# Designing a minibinder against chorismate lyase

The target was chorismate lyase from an uncultured bacterium: MQYTIWQKYRESLNVPAYLHPWILHEGSFMKHLKQKGILDARVQLLNQSWQFPLTDEKQYTGIPNRTYALVREVLILSEDQKWMVARTIVPRQTLTGKQRQLAGLKNRALGSVLFKEPAISRSEFEMTYLPIKNSYHALLKAAGFQDHRLWARRSLFYWQNKPLLLIEIFLPDMKLL

The starting binder was a 63-residue miniprotein: NENLETVKRLFKRLGQPFTKEDEKFFKKVFREMDEDDEILAGGDFEQTEANLLSKVQIYLEEQ

Predicted complex (target, then binder):
């Protein structure tokens, strides 16, 4: 299995200009699309299941080997465009209290829950330029982009000091913005 | 149960022995997952063969 190499933002990474408004944006992706004039964006659930996280995901979240987590994968799209795929890793210990609602999101945006909470903080973003052969191949295939090189970012959210990992893979239609 | 039988077939397909330790581990995991699914998601999450294959591959990689 390919090991994804994540790096903190630096200008020397040469992130394309069309992603500059997005790659470090800390707010809701859905609200940011609206601010750019995209009024018909919606979330499509691709997968939500109990899975063992990938090695780099375990290392980043602190989830031990042989330990499952809630894995949620969505496509964010409009009628004629596909904007982004998101992969969320929720450790079992995070699924307590209010955070339990994460298991029942269905087609609701993750940000509709996370950004309502005053005790949410977010790590610095790390990013990668994914090769065609990468650890997210099945997710990208479900979205129709398995043959593309794509920029992705990741960050940890801390909701009442309980972590969750968000991975965001920007799709080619982002160039239209 | 059905998930355990599928895991056994996947080990065989991958040319890997399925030991008593592997069986004990997957029995425990599936029991815990069923409990979590029932409490948190109302029993909605199914373990597809693709999801089970992903679990087996990651499990074997971590050994």
């Amino acid at each position: 299995m390919q090991y994804t190499i994540w790096q903190k933002y630096r200008e020397s990474l040469n992130v394309p200009a069309y992603l500059h408004p997005w790659i470090l944006h800390e707010g809701s992706f859905m609200k940011h699309l609206k601010q750019k004039g995209i009024l018909d964006a919606r979330v499509q659930l691709l997968n939500q299941s109990w899975q063992f996280p990938l090695t780099d995901e375990k290392q980043y979240t602190g989830i031990p080997n042989r330990t499952y987590a809630l894995v949620r994968e969505v496509l964010i799209l409009s009628e004629d465009q596909k904007w982004m795929v998101a992969r969320t890793i929720v450790p079992r210990q995070t699924l307590t209290g209010k955070q339990r609602q994460l298991a029942g999101l269905k087609n609701r945006a993750l940000g509709s829950v996370l950004f309502k909470e005053p005790a949410i903080s977010r790590s610095e973003f790390e990013m990668t330029y994914l090769p065609i052969k990468n650890s997210y191949h099945a997710l990208l295939k479900a979205a129709g982009f398995q043959d593309h090189r794509l920029w992705a970012r990741r960050s940890l959210f801390y909701w009442q000091n309980k972590p969750l990992l968000l991975i965001e893979i920007f799709l080619p239609d982002m160039k239209l913005l | 149960n059905e998930n355990l039988e599928t895991v056994k077939r996947l080990f065989k397909r991958l040319g890997q022995p399925f030991t008593k330790e592997d069986e004990k581990f997957f029995k425990k995991v599936f029991r815990e997952m069923d409990e979590d699914d029932e409490i948190l998601a109302g029993g909605d999450f199914e373990q597809t063969e693709a999801n089970l294959l992903s679990k087996v591959q990651i499990y074997l990689e971590e050994q």

The site combined a target strand bearing Gln48, Trp50 and Gln51 with loops bearing Phe52, Arg66 and Tyr68, bordered by helical Lys58, Arg92 and Arg100. The binder met it with helix 2, helix 3 and the loop between them. Every structure and effect on binding described here came from computation, not experiment.

## The surface around target Trp50 and Tyr68

The binder bearing Leu40Val + Asn51Leu was predicted to fall far below the starting design, and could not be docked reliably. Leu40 had rested against target Trp50, Leu95 and Arg100, while Asn51 had hydrogen-bonded to target Gln51. Valine has less reach and leucine's side chain cannot hydrogen-bond, so either mutation may have contributed.

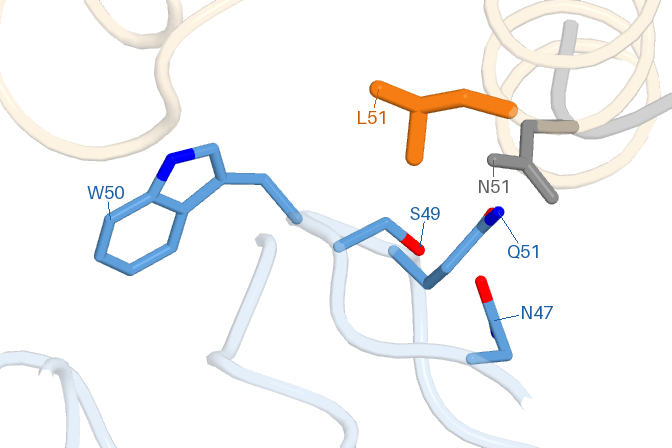
Asn51Leu, overlaid on the earlier pose near target Ser49, Trp50 and Gln51, with the old side chain gray, the new one orange and target residues blue. In every panel, a dashed line is a polar contact in that particular model; the text goes by what most predictions agree on, which may be fewer bonds.

Met33Val, as modelled, was a large loss for binding. Met33 in helix 2 had lain against target Trp50 and Tyr68, with its backbone hydrogen-bonded to Tyr68. The variant had no trustworthy placement, perhaps because valine was too short to fill the space beside those rings.

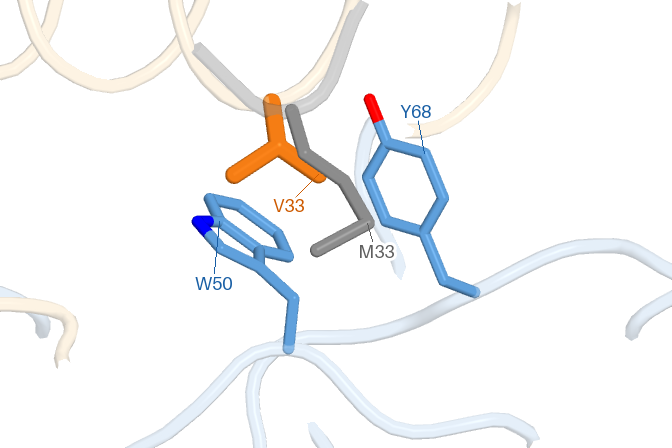
Met33Val beside target Trp50 and Tyr68.

When Glu32Leu + Asp36Glu + Ser54Gly was applied, predicted binding went down sharply and the binding mode became uncertain. Both helix 2 acids had formed salt bridges with target Arg92, and Asp36 had also hydrogen-bonded to target Tyr68. Removing one charge and lengthening the other plausibly upset this network. Ser54 had only grazed target Gln51, but glycine could have loosened helix 3.

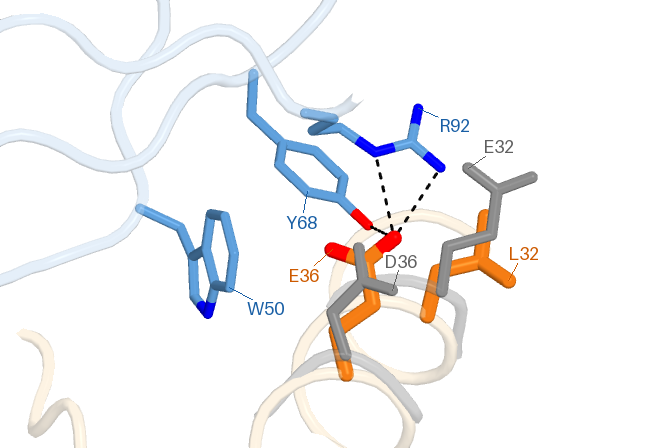
Asp36Glu and Glu32Leu near target Trp50, Tyr68 and Arg92.

Compared with the starting design, the binder carrying Phe45Ile + Tyr59Ala showed a large loss of predicted affinity. Phe45 in the loop had covered target Gln48, Ser49, Trp50 and Leu70, and Tyr59 in helix 3 had leaned on target Arg66. Giving up both broad rings may explain why no dependable complex emerged.

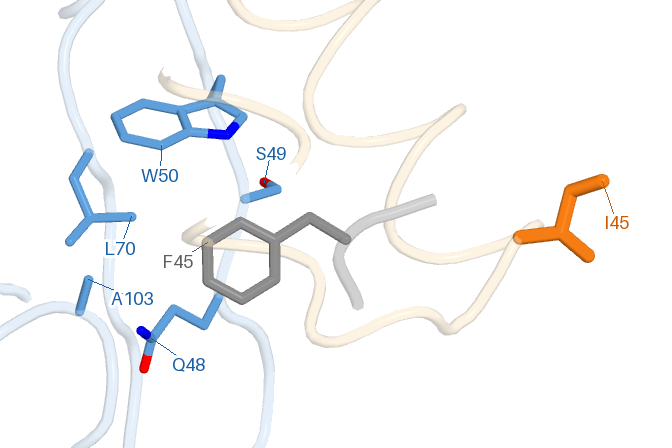
Phe45Ile, overlaid on the earlier pose near target Gln48, Trp50 and Leu70.

The binder bearing Asp37Pro + Leu40Ile + Gln63Glu was expected to underperform the starting design by a wide margin, with no clear docking position. Asp37 and Gln63 had merely brushed target Trp50 and Arg66, respectively. However, proline lacks a backbone amide hydrogen and could have distorted helix 2, while isoleucine reshaped the side chain facing target Trp50 and Leu95.

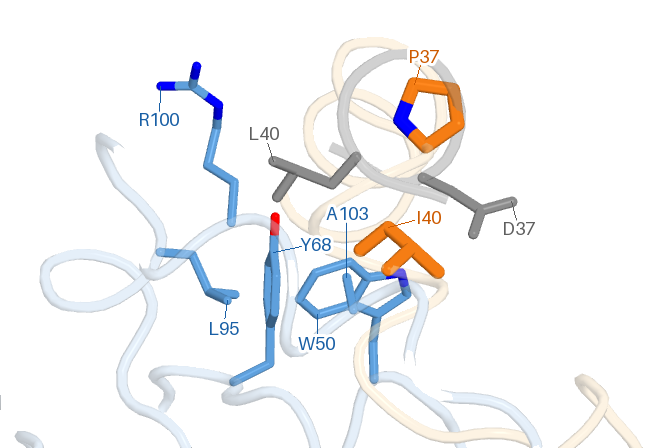
Leu40Ile and Asp37Pro, overlaid on the earlier pose near target Trp50, Leu95 and Arg100.

Leu40Tyr + Asn51Tyr + Glu61Lys amounted to a severe loss for computed binding. Large rings may have crowded Leu40's place beside target Trp50 and Asn51's beside target Gln51. The charge reversal fell at the rim, where Glu61 had scarcely reached target Met1. No credible complex was available to separate these explanations.

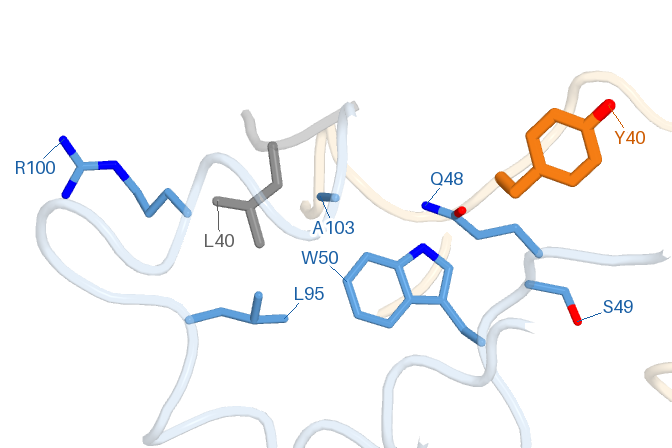
Leu40Tyr, overlaid on the earlier pose near target Trp50, Leu95 and Arg100.

With Glu32Gln + Leu40Ala applied, predicted binding went down. Gln32 kept the backbone hydrogen bond to target Tyr68 and touched target Arg92, but without a charge it made no salt bridge. Ala40 still met target Trp50, yet fell short of target Leu95 and Arg100. A new hydrogen bond from binder Asp37 to target Trp50 apparently did not compensate.

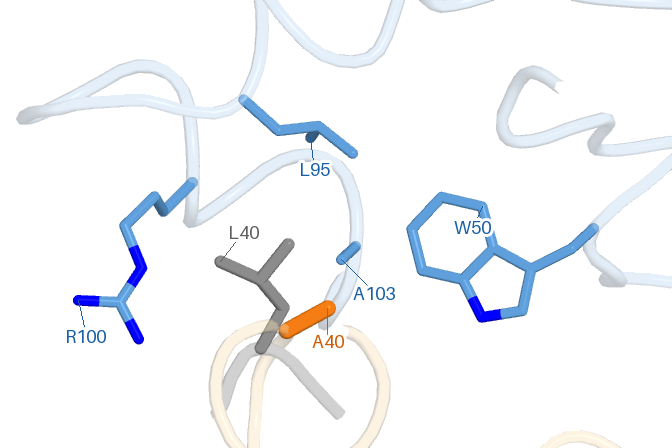
Leu40Ala beside target Trp50, Leu95 and Arg100.

## Helix 3, the loop and the patch around target Phe52

Relative to the starting design, the binder carrying Tyr59Leu showed a steep drop in expected affinity and could not be placed with certainty. Tyr59 had lain along target Arg66. An aromatic face suits arginine's flat, charged end, and this single mutation suggested that hydrophobic bulk alone was no substitute.

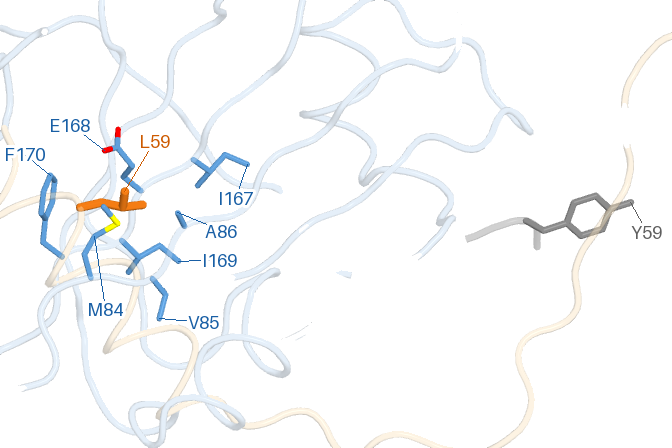
Tyr59Leu, overlaid on the earlier pose, with target Met84 to Ala86 and Ile167 to Phe170 drawn.

The binder bearing Lys55Ser + Glu62Phe was predicted to do far worse than the starting design, leaving its orientation unresolved. Lys55 had touched target Phe52 and hydrogen-bonded to target Gln51 and the Trp50 backbone. Glu62 had formed a salt bridge with target Lys58 and a hydrogen bond to the target Arg66 backbone. Serine probably lacked the reach, and phenylalanine's ring could make neither polar interaction.

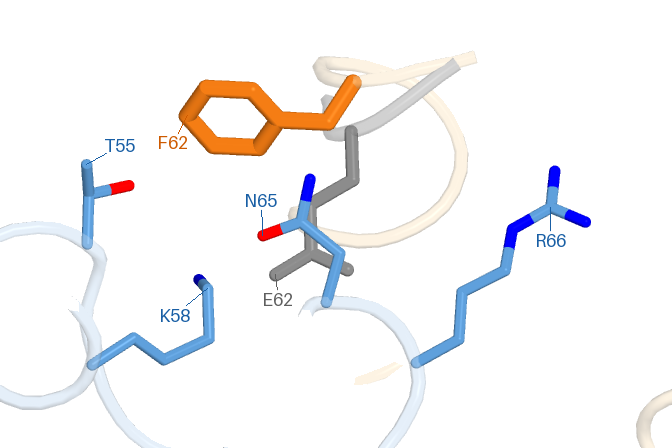
Glu62Phe, overlaid on the earlier pose near target Lys58, Asn65 and Arg66.

Glu32His + Phe45Tyr was, by the prediction, a loss for binding. His32 stayed against target Tyr68 but gave up the salt bridge to target Arg92. Tyr45 retained target Gln48, Trp50 and Leu70 while losing Ser49, and binder Asn51 parted from target Gln51. The missing salt bridge was a plausible cause, though it was not isolated.

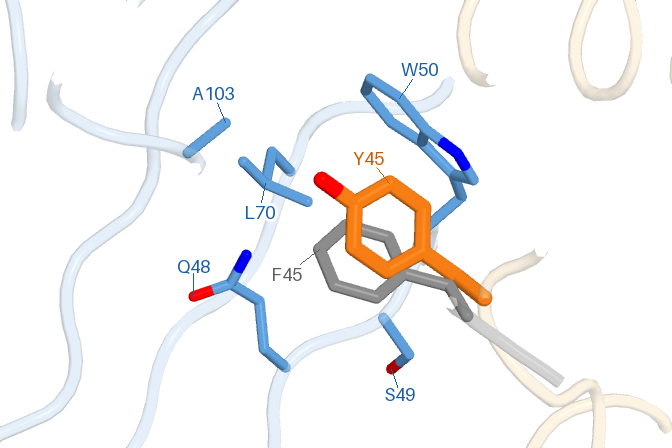
Phe45Tyr near target Gln48, Ser49, Trp50 and Leu70.

When Ile58Phe was applied, modelled binding declined. Ile58 in helix 3 had rested on target Phe52, and the larger ring also reached target Pro53 and Leu54. Meanwhile, binder Val29 lost target Phe52 and binder Asn51 lost target Gln51. The extra bulk may have shifted the binder, trading existing interactions for new ones.

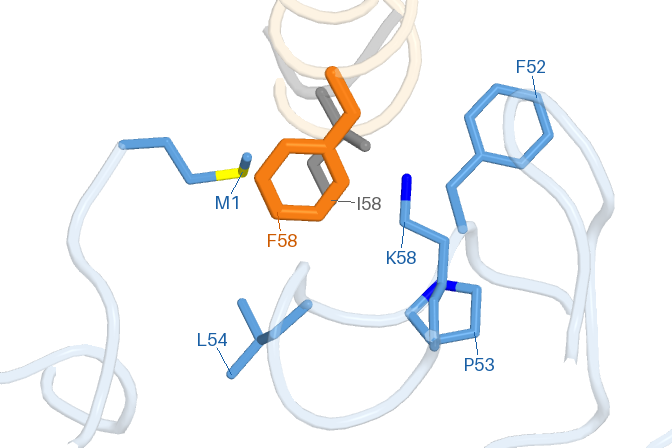
Ile58Phe beside target Phe52, Pro53 and Leu54.

In comparison with the starting design, the binder carrying Lys55Met showed a gain in predicted affinity and became the best design so far. Methionine kept the contact with target Phe52 but dropped lysine's hydrogen bonds. Binder Asp37 gained a hydrogen bond to target Trp50 and binder Leu40 reached target Ala103, while binder Val29 and Phe45 lost target Phe52 and Ser49, respectively. Partly burying a charge is costly, so a long, neutral chain probably suited this aromatic neighbourhood better.

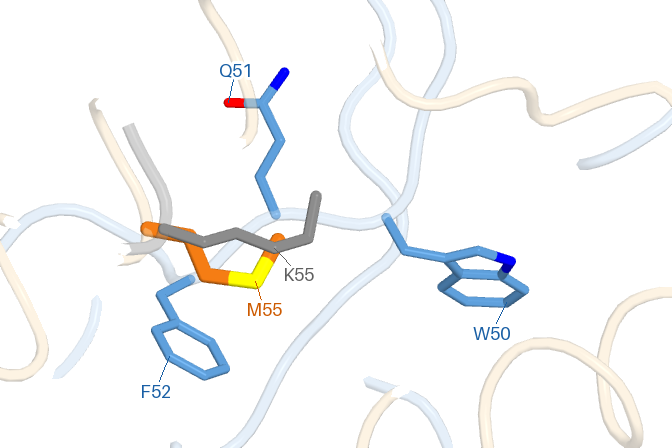
Lys55Met beside target Trp50, Gln51 and Phe52.

The binder bearing Glu32Gln + Ile39Val + Glu62Phe was computed to trail the Lys55Met design badly, with no convincing fit. Ile39 had only skimmed target Arg100. The other mutations removed the acids paired with target Arg92 and Lys58, which likely mattered more because those pairs lay at opposite ends of the interface.

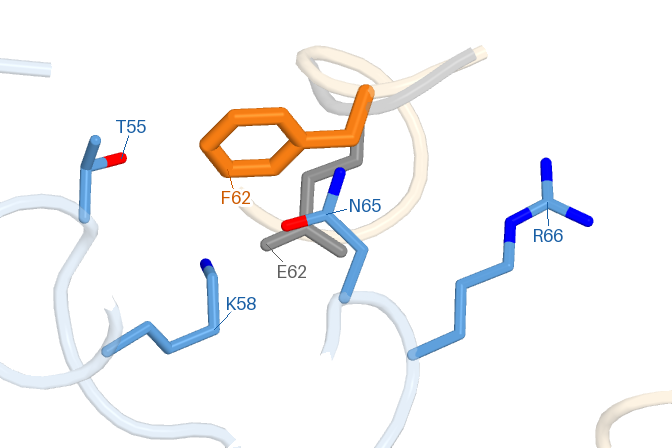
Glu62Phe, overlaid on the earlier pose near target Lys58, Asn65 and Arg66.

Val29Ile + Met55Arg came out as a major loss for predicted binding, again without a reliable complex. Arginine put a positive charge back beside target Phe52, and isoleucine enlarged a helix 2 side chain already touching target Tyr68. The result was consistent with a neutral preference at binder position 55, but crowding at position 29 could also have explained it.

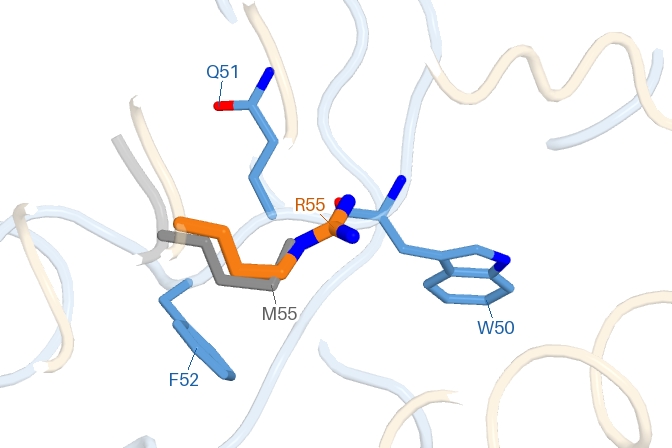
Met55Arg beside target Trp50, Gln51 and Phe52.

## The loop and helix 2 along the target strand

With Phe45Lys applied to the Lys55Met design, binding was expected to go down. The loop's phenylalanine had contacted target Gln48, Trp50, Leu70 and Ala103, whereas lysine held no lasting contact with the target. A flexible, charged chain probably favored water over this largely nonpolar patch.

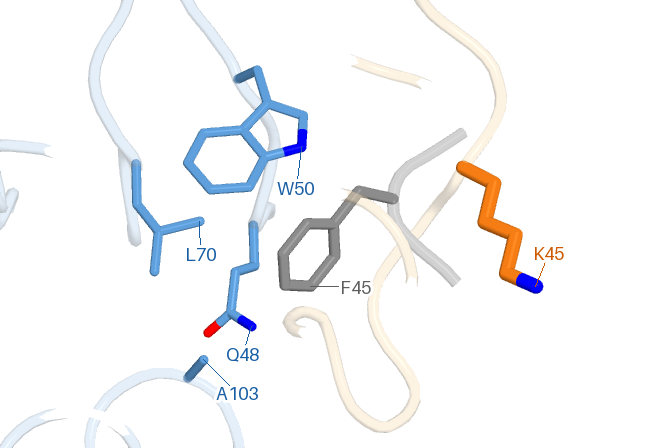
Phe45Lys near target Gln48, Trp50, Leu70 and Ala103.

Compared with the best design so far, the binder carrying Met33Ile + Asp37Thr showed higher predicted affinity, and both mutations were carried forward. Ile33 preserved methionine's contacts with target Trp50 and Tyr68, and Thr37 kept the hydrogen bond to target Trp50 without a charge. Elsewhere, binder Glu46 paired backbones with target Gln48, binder Gln47 met target Trp50, and binder Met55 reached target Gln51.

Since isoleucine branches near the backbone just as valine does, the earlier Met33Val result more likely reflected size than branching. Neither new mutation could be credited alone.

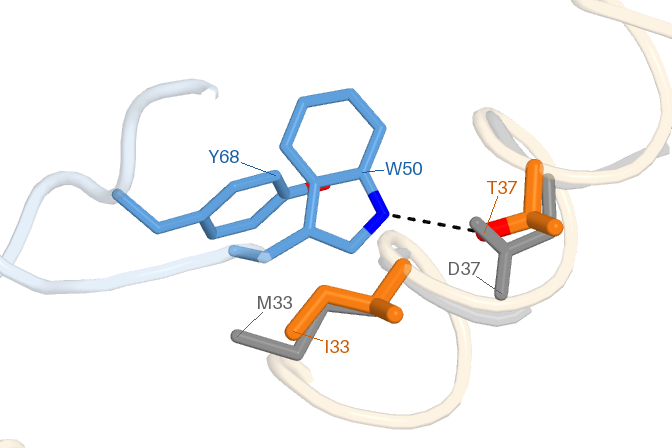
Met33Ile and Asp37Thr beside target Trp50 and Tyr68.

The binder bearing Phe26Trp + Asp44Val + Gln63Ala was predicted to outperform the best design so far, and replaced it. Trp26 in helix 2 settled against target Phe52, which phenylalanine had hardly reached. In the loop, Val44 lay on target Ser49 and Trp50, where aspartate had only grazed target Gln48 and Ala103. Ala63 remained marginal beside target Arg66.

Binder Tyr59 gained a backbone hydrogen bond to target Arg66 and binder Asn51 touched target Gln51, although the loop lost its Phe45 contact with target Ala103 and the newly acquired Glu46 and Gln47 contacts. Added nonpolar coverage was a reasonable explanation, but the mutations were not tested separately.

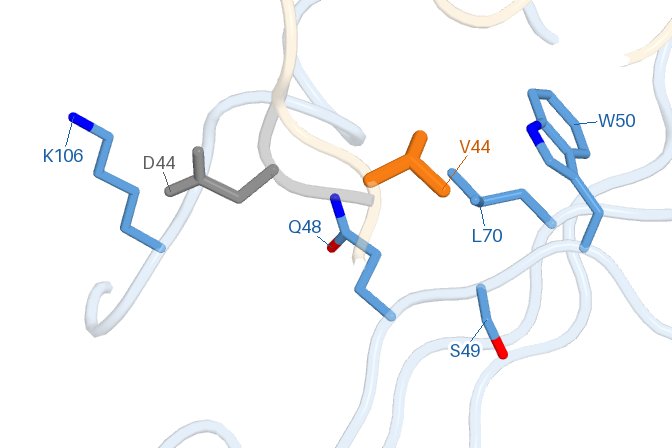
Asp44Val near target Gln48, Ser49, Trp50 and Leu70.

## The whole interface

The best design overall combined Phe26Trp + Met33Ile + Asp37Thr + Asp44Val + Lys55Met + Gln63Ala: NENLETVKRLFKRLGQPFTKEDEKFWKKVFREIDEDTEILAGGVFEQTEANLLSMVQIYLEEA

It was predicted to bind far better than the starting design, with a confidently modelled interface. Binder Phe45 now lay along target Leu45 through Gln48 and paired backbones with Gln48.

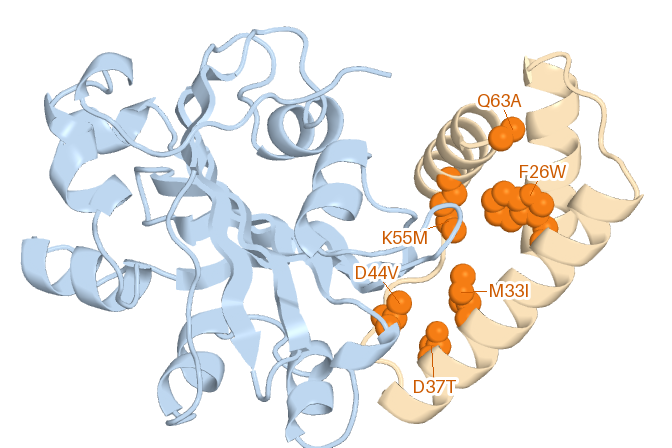
The final complex, with the target pale blue, the binder pale orange and side chains differing from the start as orange spheres.

## What the predictions favored at this site

The predictions favored nonpolar coverage of the target's exposed aromatic rings. Binder Ile33, Leu40 and Val44 met target Trp50, while binder Val29 and Ile33 met target Tyr68. Binder Phe25, Trp26, Met55 and Ile58 surrounded target Phe52. Single mutations supported a long, neutral chain at binder position 55, aromatic rings at 45 and 59, and isoleucine over phenylalanine at 58.

Around that core, the favored designs kept binder Glu32 and Asp36 against target Arg92, and binder Glu62 against target Lys58. Neutral polar side chains at binder positions 37 and 51 hydrogen-bonded to target Trp50 and Gln51. Evidence for these preferences, and for leucine at 40, came only from combined mutations.

The predictions argued against valine at binder position 33, positive charge at 45 or 55, added bulk at 58 and loss of the ring at 59. More tentatively, they disfavored removing the paired acids or placing proline or glycine within the contacting helices.